Scientist: The target is a low molecular weight protein-tyrosine-phosphatase from Bacillota, and the binder is a 91-residue minibinder.
Target sequence: MKILLVCTGNTCRSPMAEGILKRLLPDCDISSAGIATQDGLSASENALLAMSEIGIDISAHKSRRISGDDAQNSDLILCMTRGHKMFFNNVKGNTFTLGEFAGVDEEVSDPYGAELDEYRACRDQLQRLLEIIAEKIKTQE
Starting binder sequence: DEVKALLASAFEFGMEMYPLNNAEDREELLEDMAEFFYQIFKRHGVTLEEAIEILEEVAEEEREKNTFGISDEEFDDAFEFLEDYLREHFQ

Predicted starting complex, target first:
């Protein structure tokens, strides 16, 4: 199963989400990309620090600009916000926000430019949502 | 510069998924794209005057590329909508 995580820059939210989801679903093909970014950027320092605190190393992450091929070739597309989701035509019915797929009414706010505590809060939100998502995926197989 | 590249990235992906020459989806896409651009500008501390200048530069560069087959009129209407959206929301 190929799962794509999407945010704006692919340097904060989606790299953290990718790290968490890979740990929860080690047998899935999990990647991330950004809608408004350049290729090859490192994850933000605060994202690296926040993730290291829970034992996940995302230091090898490099940002990637999303493509139409990504949308075509993914089995599930998980977006941080409705603003990201709206860029997809969703013809296959496989694109959701994290909250939508988890069955909760929340979006993952952008911590860009904020202090480490904001990244910690974002990480904790992602962990909670992705635990629900991973369990849903496991039970639907 | 950096912000211009971000807008170009988002515009090009949006056009790949929803070409502007499809009139029935155009208005919804433009509103959503305009709000997305506004959040990028707000996040990067860009003033309205700077945002309009950047948007006009993006428009000129994307018009020259025009890999999506959008007419000059459709292109001008889209970017005029985006500029109007920014002027309304910054002020």
């Amino acid at each position: 199963m190929k799962i794509l995580l999407v945010c704006t820059g692919n340097t904060c939210r989606s790299p953290m989400a990718e790290g968490i989801l890979k740990r929860l679903l080690p047998d899935c093909d999990i990647s991330s990309a950004g809608i408004a970014t350049q290729d090859g950027l490192s994850a933000s320092e605060n994202a690296l620090l926040a993730m290291s605190e829970i034992g996940i190393d995302i230091s090898a992450h490099k940002s990637r600009r999303i493509s139409g091929d990504d949308a075509q070739n993914s089995d599930l597309i998980l977006c941080m916000t409705r603003g990201h989701k709206m860029f997809f035509n969703n013809v296959k019915g496989n694109t959701f926000t994290l909250g939508e797929f988890a069955g909760v009414d929340e979006e993952v706010s952008d911590p860009y430019g904020a202090e480490l505590d904001e990244y910690r809060a974002c990480r904790d939100q992602l962990q909670r949502l992705l635990e629900i998502i991973a369990e849903k995926i496991k039970t639907q197989e | 510069d950096e912000v211009k590249a971000l807008l170009a990235s988002a515009f090009e992906f949006g056009m790949e998924m929803y070409p502007l020459n499809n009139a029935e989806d155009r208005e919804e896409l433009l509103e959503d794209m305009a709000e997305f651009f506004y959040q990028i500008f707000k996040r990067h501390g860009v003033t309205l005057e700077e945002a309009i200048e950047i948007l006009e530069e993006v428009a000129e560069e994307e018009r020259e590329k025009n890999t999506f087959g959008i007419s000059d009129e459709e292109f001008d209407d889209a970017f005029e909508f985006l500029e109007d959206y920014l002027r309304e929301h910054f002020q």
The structures and the binding effects we discuss are all computed, not measured, and any of them could be wrong.

Scientist: The starting design is the first parent. Assume F13M, in the binder's helix 1, is introduced. Is binding to the target predicted to drop?

Colleague: Yes, predicted to drop, and by a lot, so the parent stays. F13 sits against the target's I35, I66, S67, F87 and F88. The model can't place the mutant reliably, so M13 has no contacts worth reading. My inference is that this greasy pocket favors a flat aromatic ring, which methionine lacks.

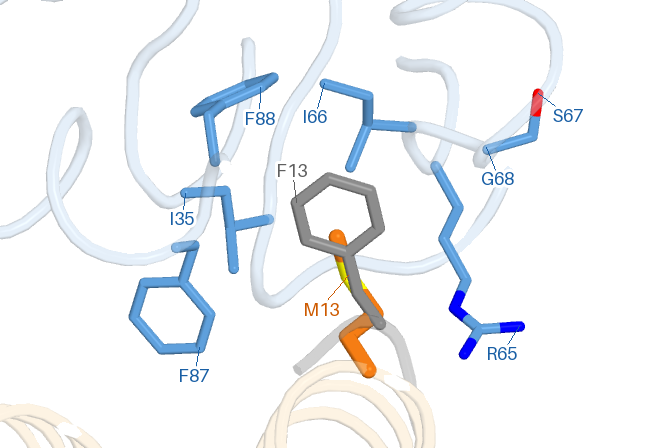
F13M, with the old side chain in gray, the new one in orange and target residues including I35, I66, F87 and F88 in blue, the mutant laid onto the parent's pose. In every panel, a dashed line is a polar contact in that particular model; the description keeps to bonds found in a majority of the models.

Scientist: Next is S9N/A10G/E12K/Y18F, all in helix 1. Is it expected to be affinity-enhancing or affinity-reducing?

Colleague: Expected to be neither; the parent stays. S9 hydrogen-bonds to the target's I35 backbone and to R65, while N9 bonds to the T37 backbone and rests on R65. G10 loses A10's contact with F87, and F18 loses Y18's contacts with F87, F88 and N89. K12 gives up E12's salt bridge with the target's R65, but the binder's E16 picks one up. That replacement may offset some of the losses.

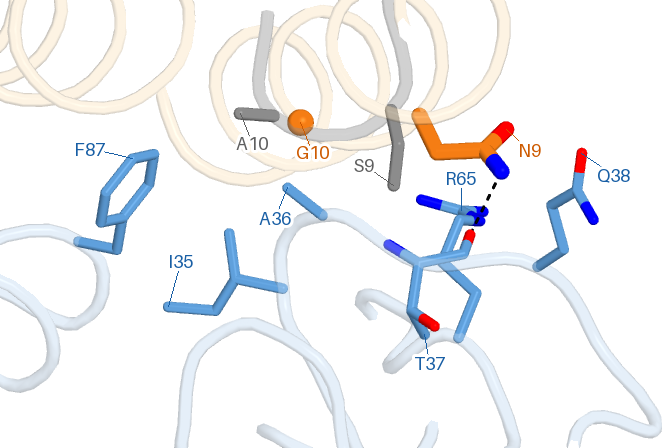
S9N and A10G, with target residues including I35, A36, T37 and R65.

Scientist: Does the A10K/I40P mutant, with one mutation in helix 1 and one in helix 2, weaken or strengthen the association of the binder with the target?

Colleague: Weakens it greatly, by prediction, and the parent stays. A10 touches the target's F87, and I40 only grazes A36. Neither new residue is placed with confidence. Lysine brings charge to a greasy contact, and proline tends to break a helix, so either could be responsible. The pair can't tell us which.

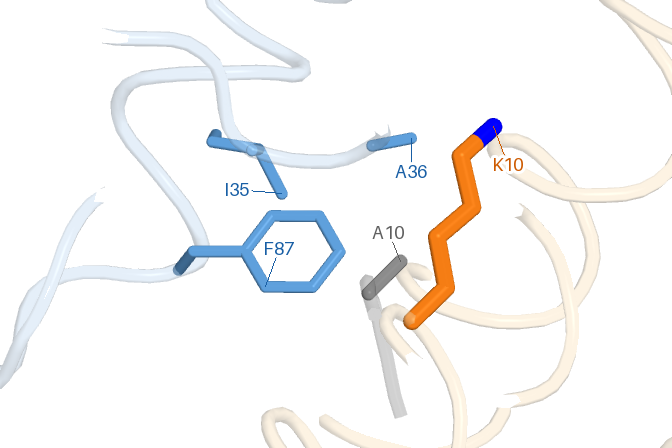
A10K near the target's I35, A36 and F87, the mutant laid onto the parent's pose.

Scientist: L6Q, in helix 1: keep or toss, binding-wise?

Colleague: Keep; predicted binding improves, and this mutant becomes the parent. L6 rests on the target's A36 and T37. Q6 keeps the A36 contact, loses the T37 one, and adds a side-chain hydrogen bond to the backbone of A36. A likely reason is that a polar side chain can pair with exposed backbone there, which leucine cannot do.

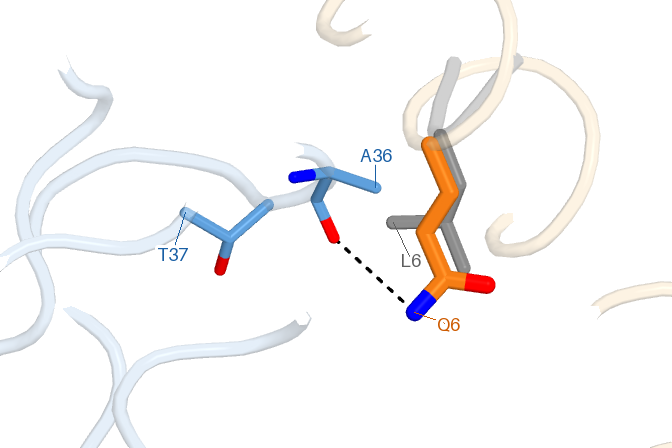
L6Q beside the target's A36 and T37.

Scientist: Is it true, as a labmate thinks, that the A10Q/Y18M mutant, changed twice in helix 1, binds the target more poorly than the parent?

Colleague: Yes, your labmate is right according to the prediction, and the loss is large. The parent stays. In it, A10 touches the target's F87 and shares a backbone-to-backbone hydrogen bond with I35. Y18 lies against F87, F88 and N89, and its side chain hydrogen-bonds to the backbones of F88 and N89. Methionine can't make those side-chain bonds, which may contribute, but the mutant's pose is too uncertain to read and the two mutations aren't separated.

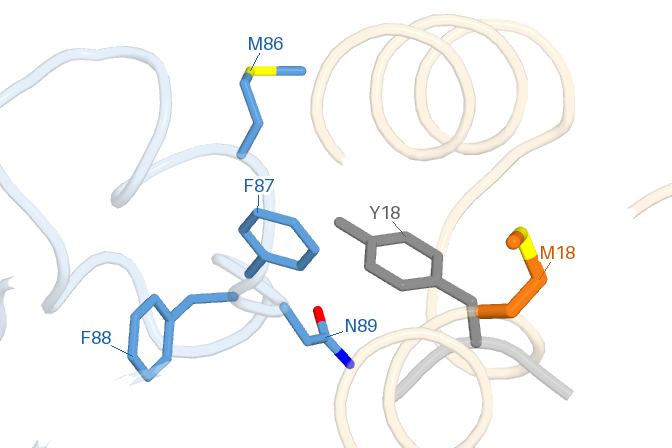
Y18M near the target's M86, F87, F88 and N89.

Scientist: Say whether F36L, in helix 2, hurts or helps the binder's binding to the target.

Colleague: Neither; predicted binding is level, and the parent stays. F36 reaches the target's T8, I35, A36, H84 and F87, whereas L36 keeps only F87. Elsewhere, Q6 loses its hydrogen bond and F13 its contact with I35, while M17 gains N89 and L29 gains F87. R43 also moves away from the target's like-charged R13. Leucine is smaller but still greasy, which may be why the exchange is tolerated.

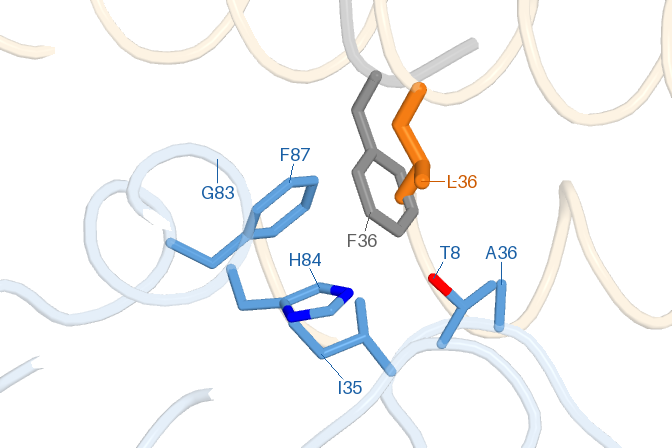
F36L, with target residues including T8, I35, A36, H84 and F87.

Scientist: Assume Q6N/S9Q/E16L were introduced, all in helix 1. Is binding to the target predicted to drop?

Colleague: Yes, predicted to drop sharply. The parent stays. All three parent side chains hydrogen-bond to target backbone: Q6 to A36, S9 to I35 and T37, E16 to G68. L16 can't form such a bond, and N6 and Q9 differ in length from the residues they replace, so the polar fit may suffer. The mutant isn't placed confidently, and the blame can't be divided.

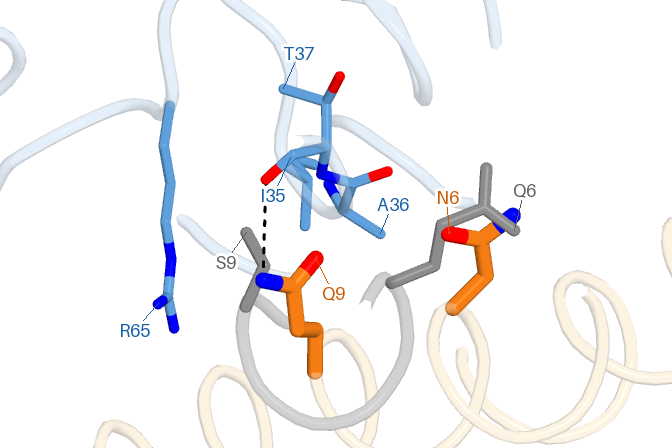
S9Q and Q6N, with the target's I35, A36, T37 and R65.

Scientist: Is F36Q, at the helix 2 position we saw earlier, expected to be affinity-enhancing or affinity-reducing?

Colleague: Expected to be strongly reducing, so the parent stays. F36 has the same broad contact with the target's T8, I35, A36, H84 and F87, and the model finds no dependable place for Q36. Leucine holds level here and glutamine does not, which suggests that this spot needs a greasy side chain more than it needs an aromatic one.

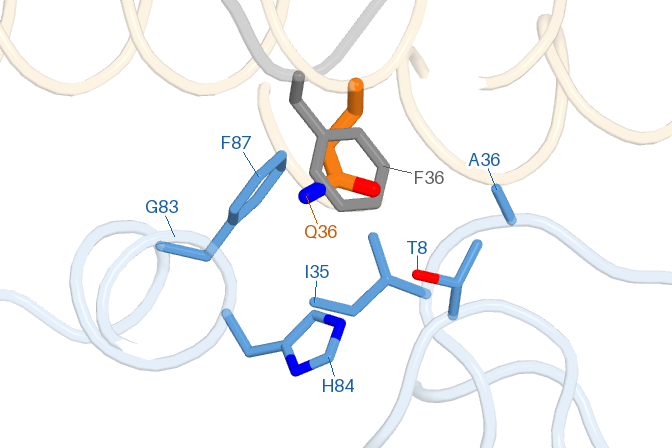
F36Q, with target residues including T8, I35, A36, H84 and F87.

Scientist: Does the A10L/D25Q/D32A mutant, with one mutation in helix 1 and two in helix 2, weaken or strengthen the association of the binder with the target?

Colleague: Strengthens it, by prediction, and it becomes the parent. L10 keeps the backbone bond with the target's I35 and now covers I35, A36 and F87, where A10 touched only F87. Q25 gains a side-chain hydrogen bond to the N89 backbone, where D25 had no steady contact. A32 touches M86 and F87; D32 touched only M86. Y18 loses its contacts with F87 and F88. More greasy surface at 10 and less charge at 32 both suit this patch, but the gain belongs to the set.

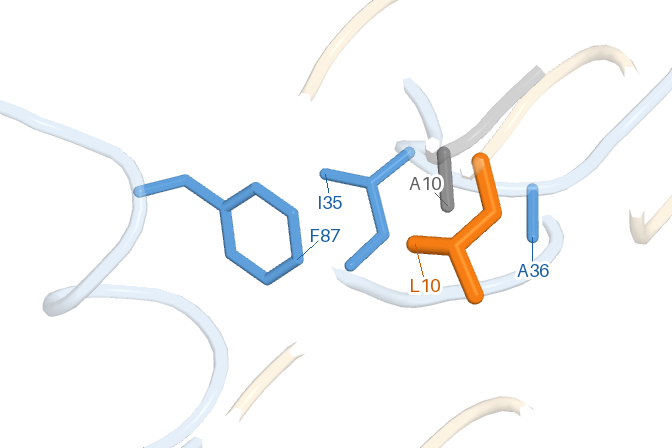
A10L against the target's I35, A36 and F87.

Scientist: R43E, in helix 2: keep or toss, binding-wise?

Colleague: Toss; predicted binding worsens, and the parent stays. R43 forms a salt bridge with the target's D110 and rests on Y112. E43 loses both and puts a negative charge near D110, also negative. Repulsion in place of attraction is the probable cause.

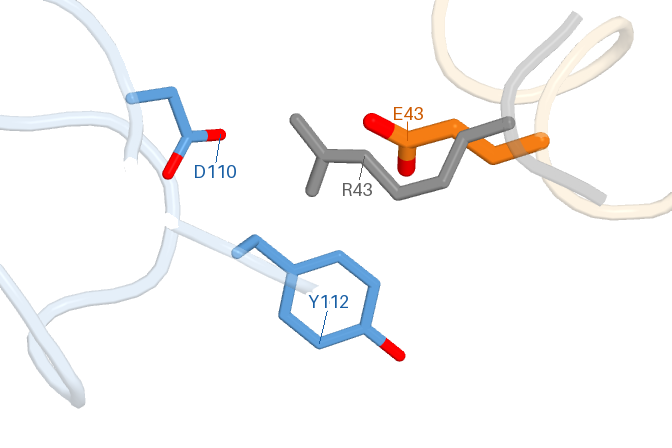
R43E near the target's D110 and Y112.

Scientist: Is it true, as my labmate thinks, that the Q6Y/L10F/E12W/M17W mutant, all helix 1, binds the target more poorly than the parent?

Colleague: Yes, that is the prediction, and by a wide margin. The parent stays. Q6 bonds to the A36 backbone, L10 covers the target's I35, A36 and F87, E12 pairs with R65, and M17 touches A71 and F88. Four large aromatics replace them, and none is placed reliably. Crowding is a reasonable guess, though no single mutation can be blamed.

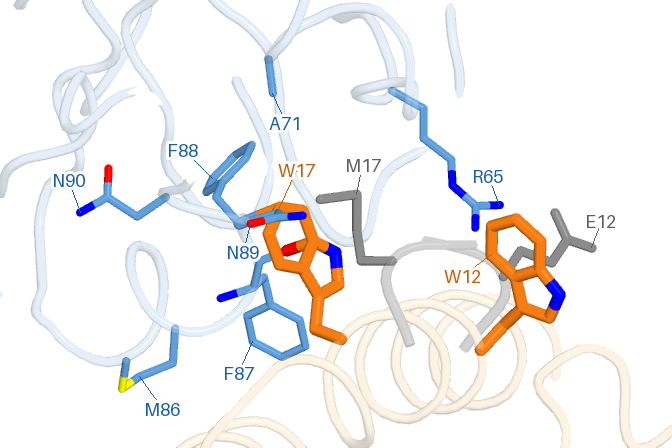
M17W and E12W, with target residues including R65, A71, F87 and F88.

Scientist: Say whether Q6K/Q25S/M33V/R43Y hurts or helps the binder's binding to the target. Position 6 is in helix 1, the others in helix 2.

Colleague: Hurts, by prediction; the parent stays. K6 still touches the target's A36 but loses the hydrogen bond to its backbone. S25 trades Q25's bond to the N89 backbone for one to N90. V33 keeps M33's contact with F87. Y43 stays on Y112 but, being uncharged, can't keep R43's salt bridge with D110. The lost polar links may explain the drop, though their shares are unknown.

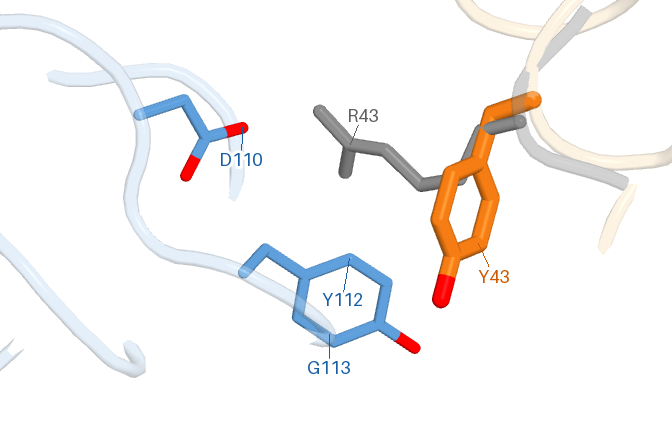
R43Y near the target's D110, Y112 and G113.

Scientist: Assume G14A/L20E/N21V were introduced, the first in helix 1 and the others in the loop after it. Is binding to the target predicted to drop?

Colleague: Yes, predicted to drop by a lot, and the parent stays. G14 is only marginally near the target's F87. L20 hydrogen-bonds to N89 through its own backbone, and N21 touches N89. The mutant has no trustworthy pose, so the contacts don't show which mutation does the damage.

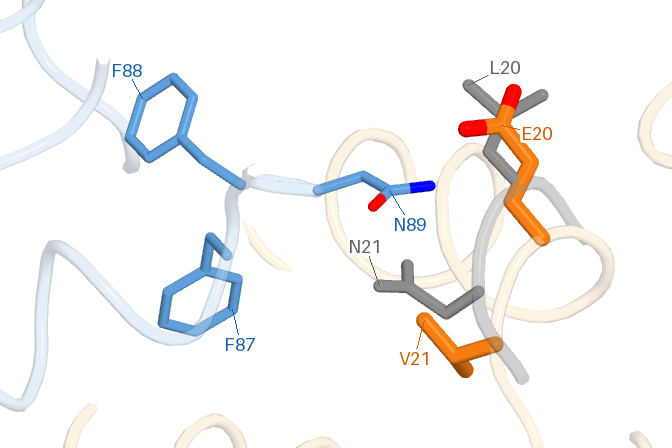
N21V and L20E near the target's F87, F88 and N89.

Scientist: Is N21M, a single mutation in that loop, expected to be affinity-enhancing or affinity-reducing?

Colleague: Expected to be enhancing, and it becomes the parent. N21 touches only the target's N89, while M21 reaches F87, F88 and N89. The binder's E28 also gains contact with M86. Methionine is long and greasy, which probably suits the two phenylalanines better than asparagine does.

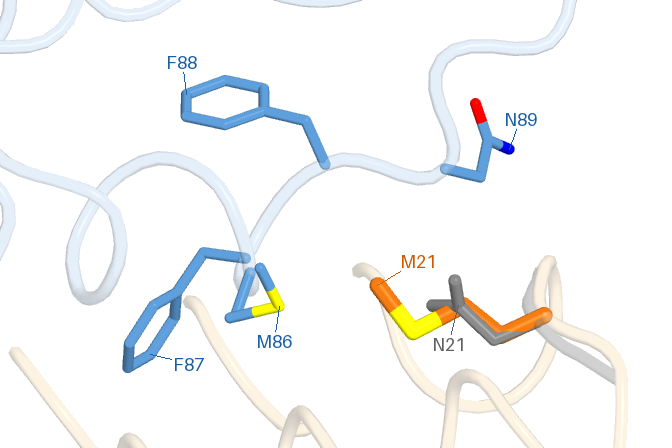
N21M, with the target's M86, F87, F88 and N89.

Scientist: Does the E12H/L20G/E28Q/V46Q mutant weaken or strengthen the association of the binder with the target? Position 12 is in helix 1, 28 in helix 2, and 20 and 46 in loops.

Colleague: Strengthens it, by prediction, and it becomes the parent. H12 gives up E12's salt bridge and is only marginally near the target's R65. G20 keeps the backbone hydrogen bond to N89, Q28 keeps E28's contact with M86, and position 46 has no steady contact before or after. Elsewhere, E16 gains S67 and G68, and M17 gains F87. Those gains may outweigh the lost salt bridge, but which mutation brings them is unclear.

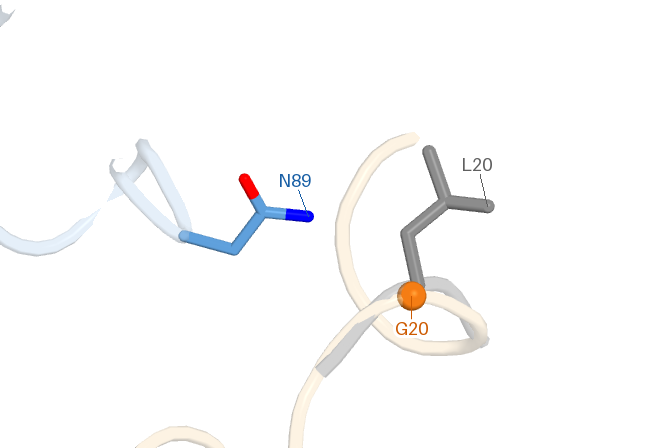
L20G beside the target's N89.

Scientist: E2I, near the start of helix 1: keep or toss, binding-wise?

Colleague: Either. Predicted binding is unaffected, so the parent stays. Both E2 and I2 only brush the target's Q38, and the one recorded shift is that E16 loses S67. A residue this far out on the edge probably has little influence.

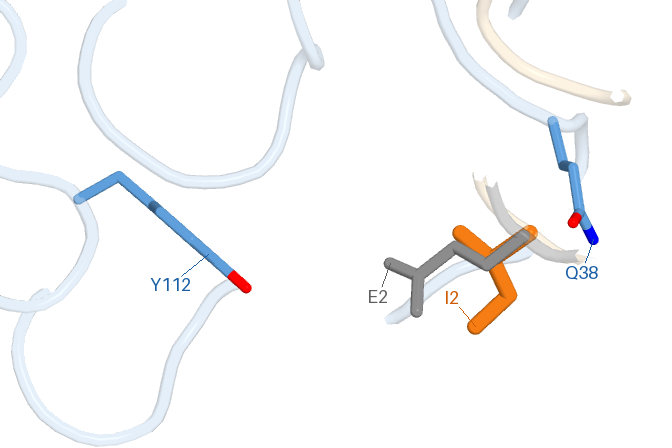
E2I near the target's Q38 and Y112.

Scientist: Is it true, as my labmate thinks, that the F41A/E50G mutant, changed in helix 2 and helix 3, binds the target more poorly than the parent?

Colleague: No, it is predicted to bind more strongly, and it becomes the parent. Neither position has steady contact with the target, before or after. Elsewhere, Q6 regains its hydrogen bond to the A36 backbone and A32 regains F87. The contacts don't show how such distant mutations do this, or which one matters.

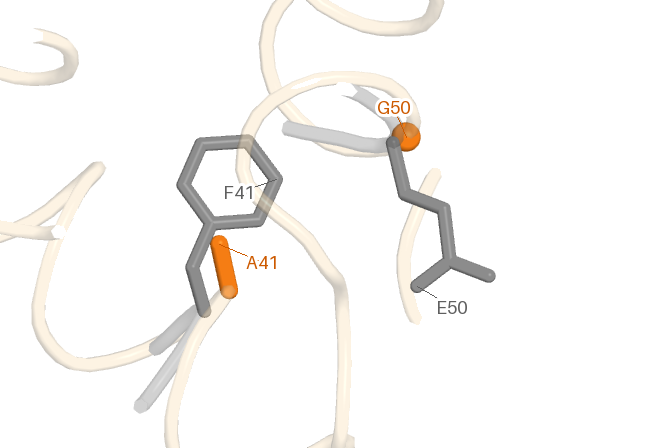
F41A and E50G, with no target residue close enough to be drawn.

Scientist: Which design is best overall, then?

Colleague: That last mutant. It is predicted to be far better than the start, with a confidently modelled interface. It carries L6Q, A10L, E12H, L20G, N21M, D25Q, E28Q, D32A, F41A, V46Q and E50G.
Final binder sequence: DEVKAQLASLFHFGMEMYPGMNAEQREQLLEAMAEFFYQIAKRHGQTLEGAIEILEEVAEEEREKNTFGISDEEFDDAFEFLEDYLREHFQ

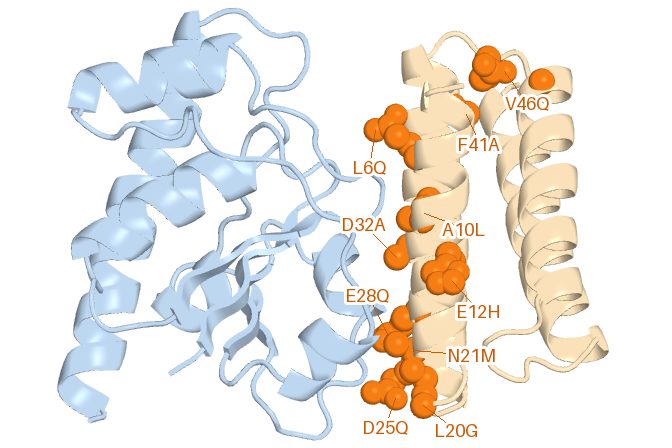
The whole final complex, with the target in pale blue, the binder in pale orange and the side chains that differ from the start as orange spheres.

Scientist: So what does this target want from a binder?

Colleague: Above all, the predictions favor greasy cover over the target's F87 and its neighbors. F13 is the clearest case, since methionine alone costs a lot there. Position 36 accepts phenylalanine or leucine but not glutamine. M21 beats asparagine on its own, while valine appears only in a failing set. L10 arrives in a winning set; lysine, glutamine and phenylalanine there appear only in losing ones, so its own share is unproven. M17, L29, A32 and M33 complete the patch.

The loop at the target's I35 to T37 calls for small or medium polar side chains that bond to its backbone. Q6 beats leucine by itself, and S9 bonds to I35 and T37. Asparagine at 9 sits in a set that holds level, glutamine in one that fails. Along the edge, E16 and Q25 bond to the backbones of G68 and N89, and G20 offers its own backbone to N89.

Position 43 wants a positive charge facing the target's D110; glutamate there is predicted to be worse on its own. The salt bridge from position 12 to R65 looks dispensable, since lysine appears there in a level set and histidine in a better one.

What to avoid is a polar side chain at 36 or a negative charge at 43. More tentatively, because the evidence comes from combined mutations, I'd also avoid charge at 10, proline at 40, and several bulky aromatics at once along helix 1.